The target is peptide methionine sulfoxide reductase MsrB, an enzyme that repairs oxidized methionine in proteins. The site is formed mostly by loops, with a few residues from strands, and mixes aromatic side chains with polar and charged ones.

Target sequence: MTKVKINQDLLKKLSKEQIDVCFYKGTEAPFTGKYLDNKEKGMYHCAVCGNPLFSSDTKFESGTGWPSFYDVVTKGNVKLLEDVGYGMHRTEVLCSNCEAHLGHVFNDGPIDKTGLRYCINSLALNFKKA

The starting design, a helical minibinder of 66 residues: RERQIAALRRRGLSAAEAREFIDAHEDPEGSREMTDFFHERAVGMTSREGARRAILAFLAEWRRRR

Computed backbone of the complex, before any changes:
Amino acid sequence: MTKVKINQDLLKKLSKEQIDVCFYKGTEAPFTGKYLDNKEKGMYHCAVCGNPLFSSDTKFESGTGWPSFYDVVTKGNVKLLEDVGYGMHRTEVLCSNCEAHLGHVFNDGPIDKTGLRYCINSLALNFKKA
Amino acid sequence: RERQIAALRRRGLSAAEAREFIDAHEDPEGSREMTDFFHERAVGMTSREGARRAILAFLAEWRRRR
Repeated sequence: MTKVKINQDLLKKLSKEQIDVCFYKGTEAPFTGKYLDNKEKGMYHCAVCGNPLFSSDTKFESGTGWPSFYDVVTKGNVKLLEDVGYGMHRTEVLCSNCEAHLGHVFNDGPIDKTGLRYCINSLALNFKKA
Repeated sequence: RERQIAALRRRGLSAAEAREFIDAHEDPEGSREMTDFFHERAVGMTSREGARRAILAFLAEWRRRR
């Protein structure tokens, strides 16, 4: 399987803040992301490579200040890595296609759904309205 | 940026409070502490007033440590 290469034209479309999040694992400030309050139906794609990641159908309010989803559209479209610091464990969520940093997943999501909370930076997403 | 301030003001913050929150995020230690706080301590604070209280609680702790 040929790895998707990020070409110069795609990099020109990304803001400095998007590059910081996606390639340098920065986190956007809570409550400031453009998709936090987005209620429209559609699909959230990786901002870097366009990989479809999250459906609006799984988006929910978590109170954390970042977009939250209880499931991915396809399990293989994200990659999970353990992120350890100062005795705390977090599971990092990466785009499986381009390995852009998306955010983290937690086990405190809606119990009547998956029990998971994907806490994702708006800067890592590009929303396409249905 | 002005969009970030507007977003925070929609949560009930004053302009001064919004700028303080953004300034704290620009500090590397502040950014780390803010990320930890909202990932774990703010879960379930889904109302507009709940979000505002969480933001102000963070700022109070941030001021105290500085």

Every structure here is a prediction, and every outcome comes from comparing computed interfaces rather than from measurement. Each step edits the best design so far, called the parent sequence.

The first step makes two edits in binder helix 3, Phe38 to Tyr and His39 to Val. Phe38 rests on the target's Pro30, Phe31 and Trp66, while His39 meets its Trp66, His104 and Phe106 and makes a backbone hydrogen bond to its Arg117. The variant scores below the parent sequence. It cannot be placed reliably on the target, so this largely aromatic patch may disfavor the added hydroxyl, the loss of the histidine ring, or both.

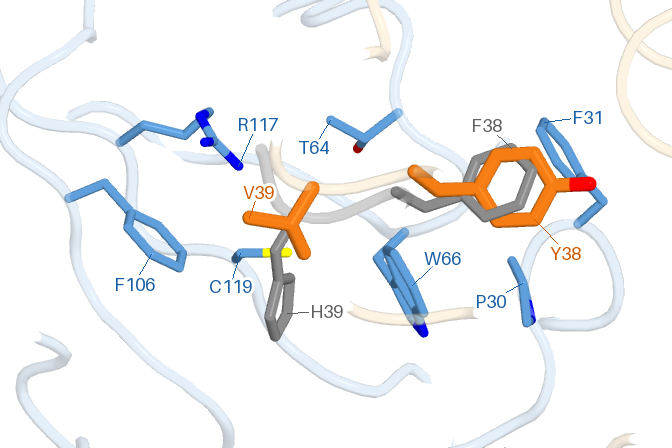
Phe38 to Tyr and His39 to Val near target Pro30, Phe31, Trp66 and Phe106, with old side chains gray, new ones orange and target residues blue. Each close-up shows one of several predicted models, with close polar atoms joined by dashes; the text goes by what most predictions agree on, which may be fewer bonds.

Next come Thr35 to Val in helix 3 and Ala42 to Ser in the following loop. The threonine touches target Thr27, and the alanine grazes target Ser62, Gly63 and Thr64. Predicted binding is essentially unchanged, and the parent sequence stays. Valine, similar to threonine in shape, keeps the Thr27 contact, while serine only brushes Ser62.

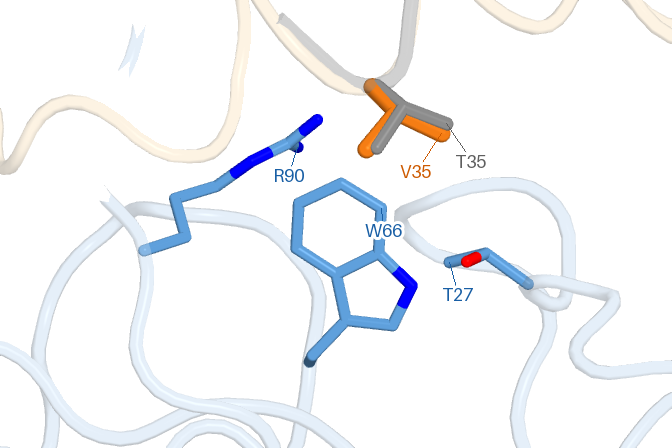
Thr35 to Val, with target Thr27, Trp66 and Arg90.

Met34 to Arg alters a helix 3 residue lying on target Pro30, and Ala51 to Gly a helix 4 residue lying on target Phe31. Together they bring a large predicted loss, with no dependable binding geometry. A charge beside the nonpolar proline could be responsible, as could a glycine that removes a methyl group and loosens the helix.

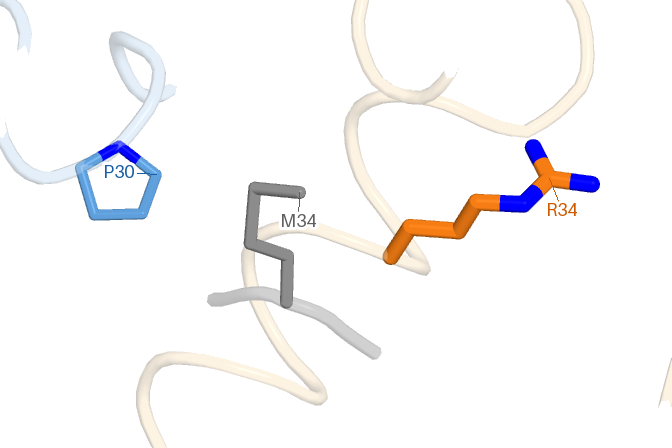
Met34 to Arg beside target Pro30.

Ala51 to Gln, made alone, lengthens the small side chain facing target Phe31. Predicted binding is improved, and the edit is kept. Glutamine still lies against the ring and reaches target Glu61 with a hydrogen bond. Elsewhere, binder Val43 meets target Thr64, and binder His39 leaves target His104. The position seems to suit a side chain with a nonpolar stem and a polar tip.

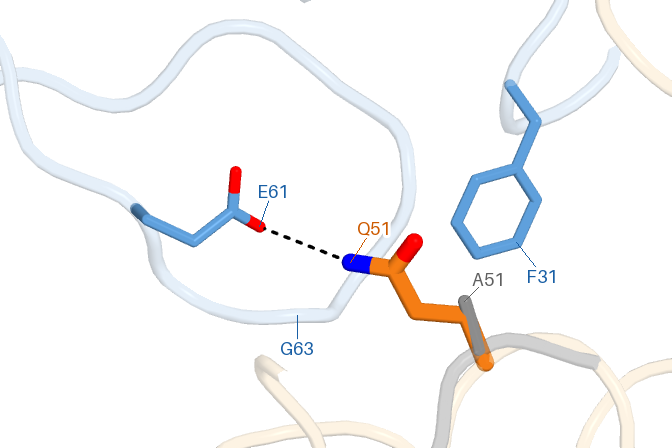
Ala51 to Gln, with target Phe31, Glu61 and Gly63.

In helix 1, Leu8 to Tyr replaces a residue that touches target Thr32. The variant scores about level with the parent sequence and is set aside. Tyrosine adds contact with target Phe31 and a hydrogen bond to the backbone of target Pro30. Losses elsewhere may offset these, since binder His25 loses its hold on target Glu28 and its hydrogen bond to target Ala29, and binder Gln51 its bond to Glu61.

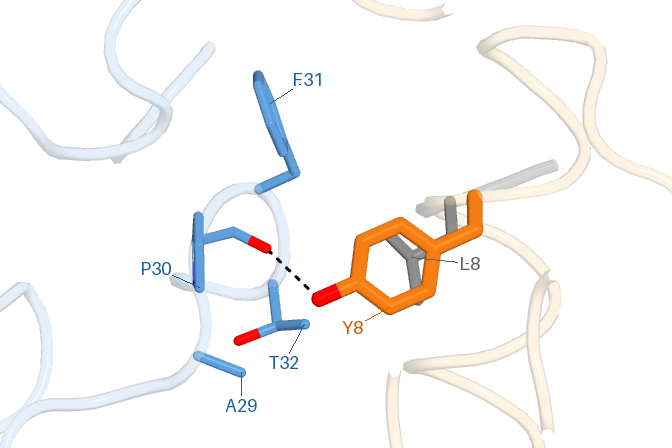
Leu8 to Tyr beside target Ala29, Pro30, Phe31 and Thr32.

Arg11 to Ala in helix 1 is paired with Ala42 to Arg. Arg11 lies on target Phe31 and forms a salt bridge with target Asp37, whereas Ala42 only skims the target's Ser62 loop. The result is a predicted loss. Neither new residue holds a steady contact. Losing the arginine's packing and charge pairing is a plausible cause, though the loop edit may contribute.

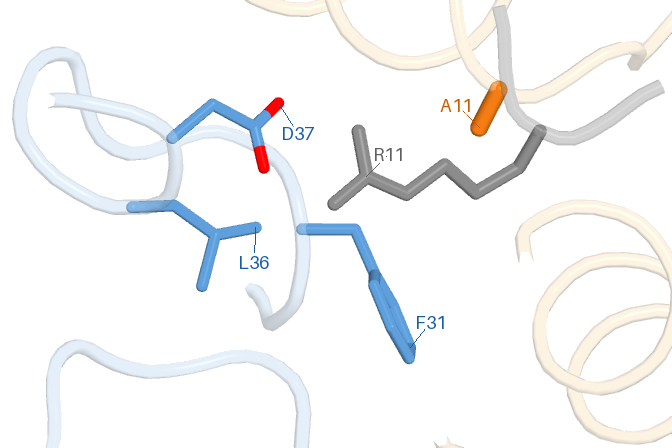
Arg11 to Ala, with target Phe31, Leu36 and Asp37.

Ile22 to Leu in helix 2 and Ala54 to Leu in helix 4 change residues with no lasting target contact. This variant scores above the parent sequence, and both edits carry forward. Leu22 just reaches target Ala29 and Thr32, Leu54 stays off the interface, and the hydrogen bonds to target Arg117 and Glu61 disappear. The contacts do not explain the gain, which may come from better packing among the binder's own helices.

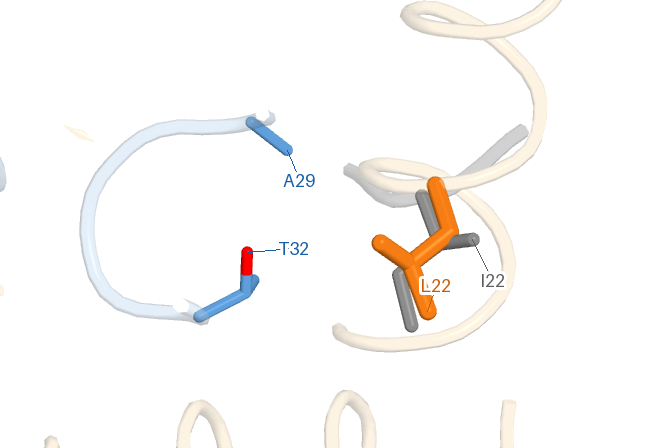
Ile22 to Leu near target Ala29 and Thr32.

Leu8 to Tyr now returns alongside Thr35 to Ser. Leu8 sits on target Thr32, and Thr35 at this point only grazes target Thr27, Trp66 and Arg90. The pair gives a predicted gain and joins the parent sequence. Tyr8 again bonds to the Pro30 backbone and covers Phe31 and Thr32, while Ser35 hydrogen-bonds to Arg90. Binder Arg3, Asp36 and His39 gain hydrogen bonds to target Thr32, Gly87 and Arg117, respectively. Since tyrosine alone made no clear difference earlier, the benefit may depend on the serine or on the two leucines added since.

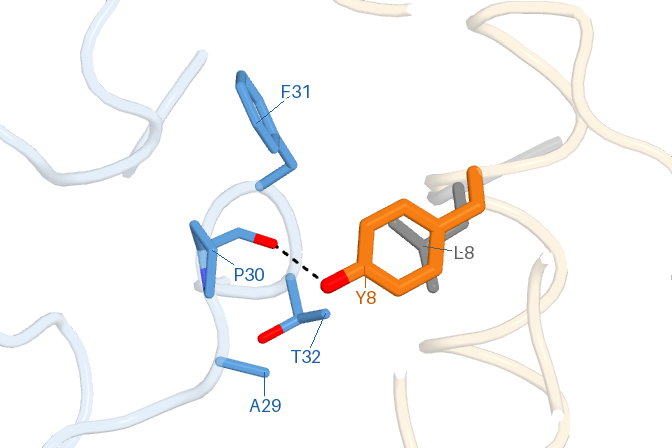
Leu8 to Tyr, with the target stretch from Ala29 to Thr32.

The next step combines Gln4 to Pro in helix 1 with Gln51 to Met. These glutamines touch target Thr32 and Phe31, respectively. Predicted binding is greatly reduced. Both contacts survive, and only the bond from binder Asp36 to the target's Gly87 backbone is lost, which explains little. Proline may disturb the helix, or methionine may lack a useful polar tip.

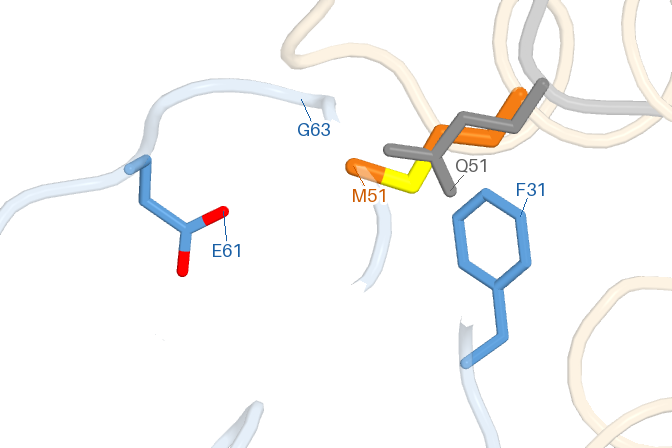
Gln51 to Met, with target Phe31, Glu61 and Gly63.

Arg11 to Trp and Gln51 to Asn change two residues that lie on target Phe31, the arginine also pairing with target Asp37. The variant scores far below the parent sequence, and its position on the target is uncertain. Tryptophan cannot form the salt bridge and asparagine has less reach than glutamine, so either could be at fault.

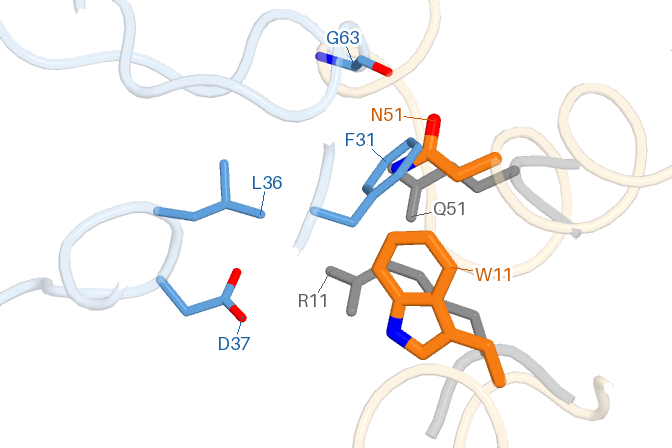
Arg11 to Trp and Gln51 to Asn, overlaid on the earlier design's pose, near target Phe31 and Asp37.

Tyr8 to Asp replaces the ring that spans target Phe31 and Thr32 and bonds to the Pro30 backbone. A large predicted loss follows, and no trustworthy complex emerges. Aspartate probably fails because it is short, normally cannot donate that hydrogen bond, and brings charge to a surface that accepts leucine or tyrosine.

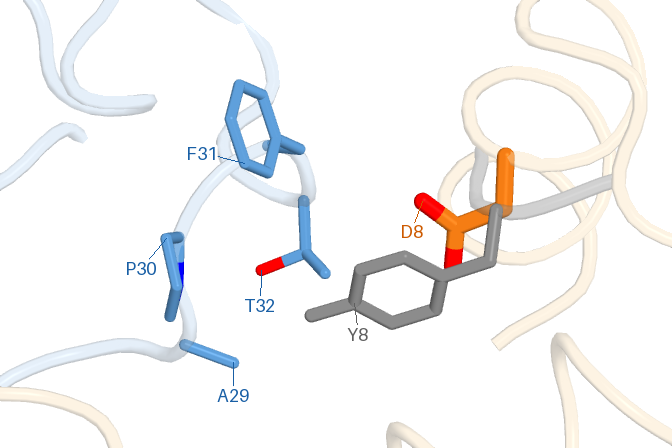
Tyr8 to Asp beside target Pro30, Phe31 and Thr32.

Gln4 to Glu comes with Ile55 to Met in helix 4, at positions touching target Thr32 and Phe31, respectively. There is no clear predicted change, and neither edit is kept. Both new side chains preserve those contacts, suggesting some tolerance for replacements of similar size.

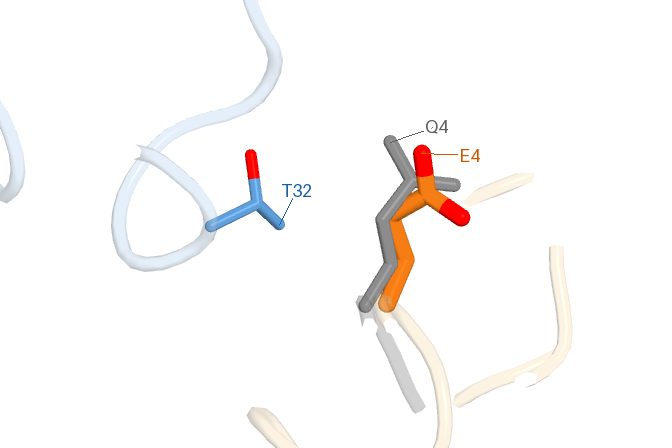
Gln4 to Glu beside target Thr32.

Ala42 to Arg is then made alone, where alanine lightly touches target Ser62, Gly63 and Thr64. Predicted binding is sharply reduced. Arginine reaches target Thr64 and Asp108 but comes close to the positive charge of target Arg117, and binder Gly44 loses its backbone hydrogen bond with Ser62. As serine was tolerated here, bulk and charge repulsion are likely causes.

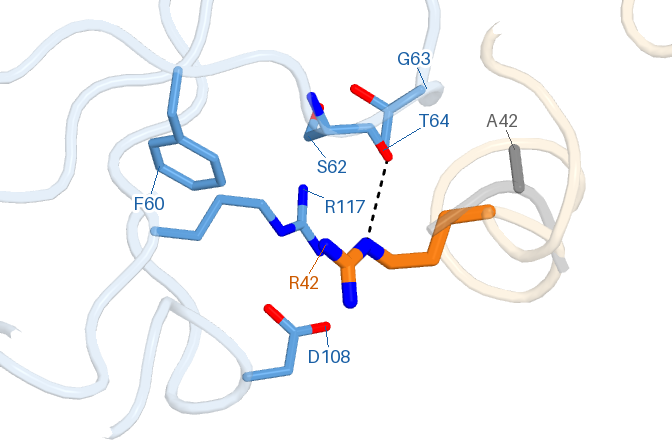
Ala42 to Arg among target Ser62, Thr64, Asp108 and Arg117.

Another step joins Gln4 to Leu with His25 to Ala. Gln4 touches target Thr32, while His25, in helix 2, lies against target Glu28 and Ala29 and hydrogen-bonds to the backbone of target Thr27 and Ala29. The predicted loss is large. Leucine retains the Thr32 contact, but alanine scarcely reaches Ala29, and binder Arg3 loses its bond to Thr32. The missing histidine bonds are the likelier cause, although the edits are not separated.

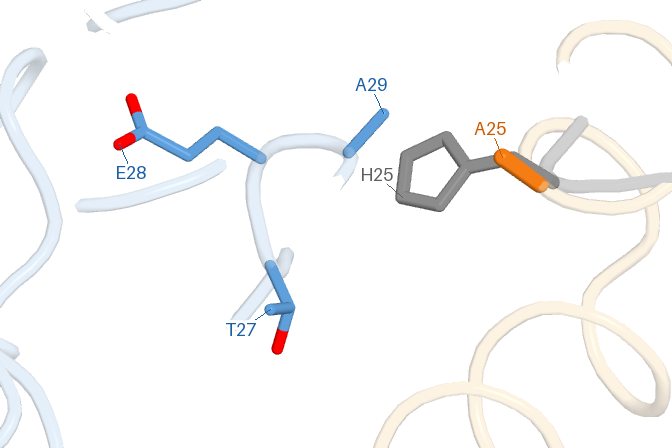
His25 to Ala, with target Thr27, Glu28 and Ala29.

Gln4 to Glu and Ala6 to Glu put two acids on helix 1, where Gln4 meets target Thr32 and Ala6 has no steady partner on the target. Predicted binding is improved, and both are retained. Glu4 stays on Thr32, Glu6 gains no contact, and the bond from binder Arg3 to Thr32 is lost, so the contacts offer no explanation. The acids may help balance this arginine-rich helix.

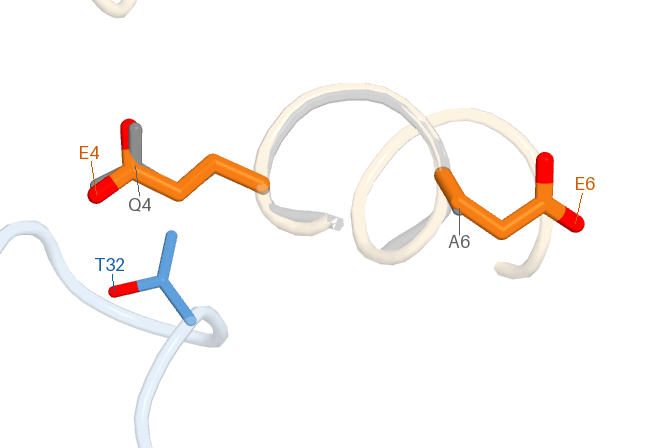
Gln4 to Glu and Ala6 to Glu, with target Thr32.

Leu22 to Ile and Leu54 to Ala restore two starting residues. Leu22 only brushes target Ala29 and Thr32, and Leu54 makes no regular target contact. The variant scores far below the parent sequence. Neither restored residue engages the target, although binder His39 and Thr46 gain contacts. This supports the inference that one or both leucines act through the binder's fold.

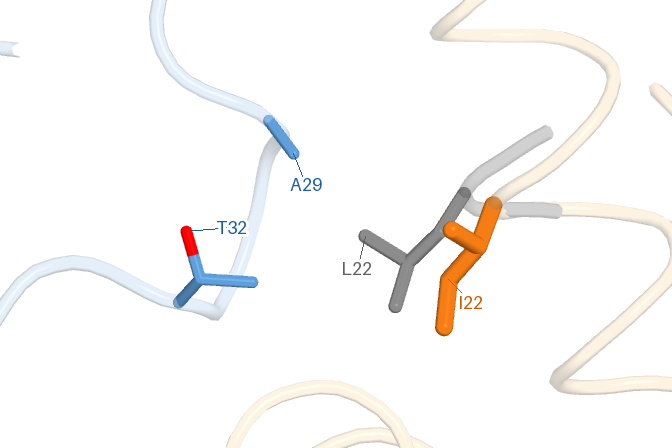
Leu22 to Ile near target Ala29 and Thr32.

Asp36 to Ser in helix 3 is combined with Met45 to Leu in the loop. Asp36 rests on target Tyr86 and forms a salt bridge with target Arg90, while Met45 skims target Ser62 and Gly63. Predicted binding is reduced. Leucine makes the same light contacts as methionine, but serine merely grazes target Met88, which points to the lost aspartate interactions as the probable cause.

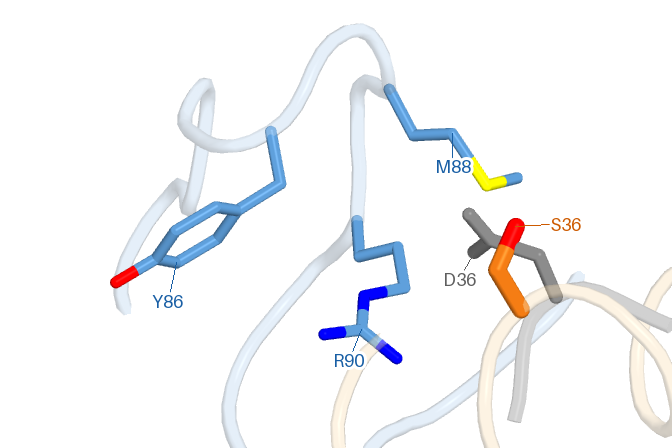
Asp36 to Ser, with target Tyr86, Met88 and Arg90.

The best design carries Gln4 to Glu, Ala6 to Glu, Leu8 to Tyr, Ile22 to Leu, Thr35 to Ser, Ala51 to Gln and Ala54 to Leu. It scores far above the start, and its interface is predicted with confidence.

Final sequence: REREIEAYRRRGLSAAEAREFLDAHEDPEGSREMSDFFHERAVGMTSREGQRRLILAFLAEWRRRR

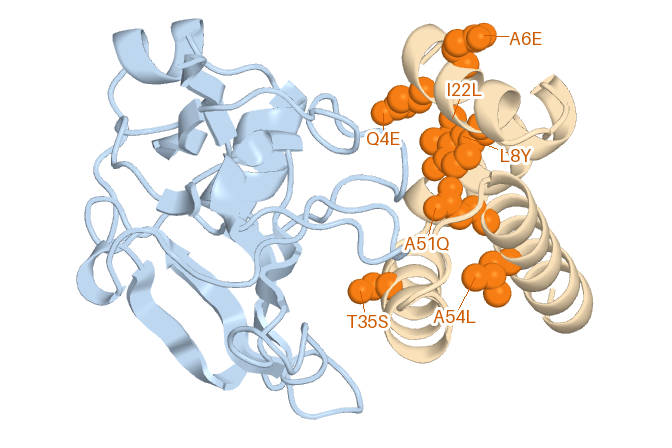
The final complex, with the target pale blue, the binder pale orange and side chains that differ from the start as orange spheres.

The predictions favor a binder that surrounds the target's Pro30 and Phe31 with rings and nonpolar side chain stems, here supplied by Tyr8, Arg11, Phe21, Met34, Phe38, Gln51 and Ile55. Beside them, binder His39 sets its ring against target Trp66 and Phe106. Around this core they favor matched polar groups: binder Tyr8 and His25 bonding to the target's backbone, a positive residue at binder position 11 for target Asp37, and a small hydroxyl and an acid at binder positions 35 and 36 for target Arg90. The leucine pair at binder positions 22 and 54 and the glutamate pair at 4 and 6 are also favored, despite adding little contact.

The clearest things to avoid in the binder are aspartate at position 8 and arginine at position 42. Paired edits also argue, less directly, against putting proline or glycine into the helices, removing either salt bridge, or replacing the interface histidines with small nonpolar residues.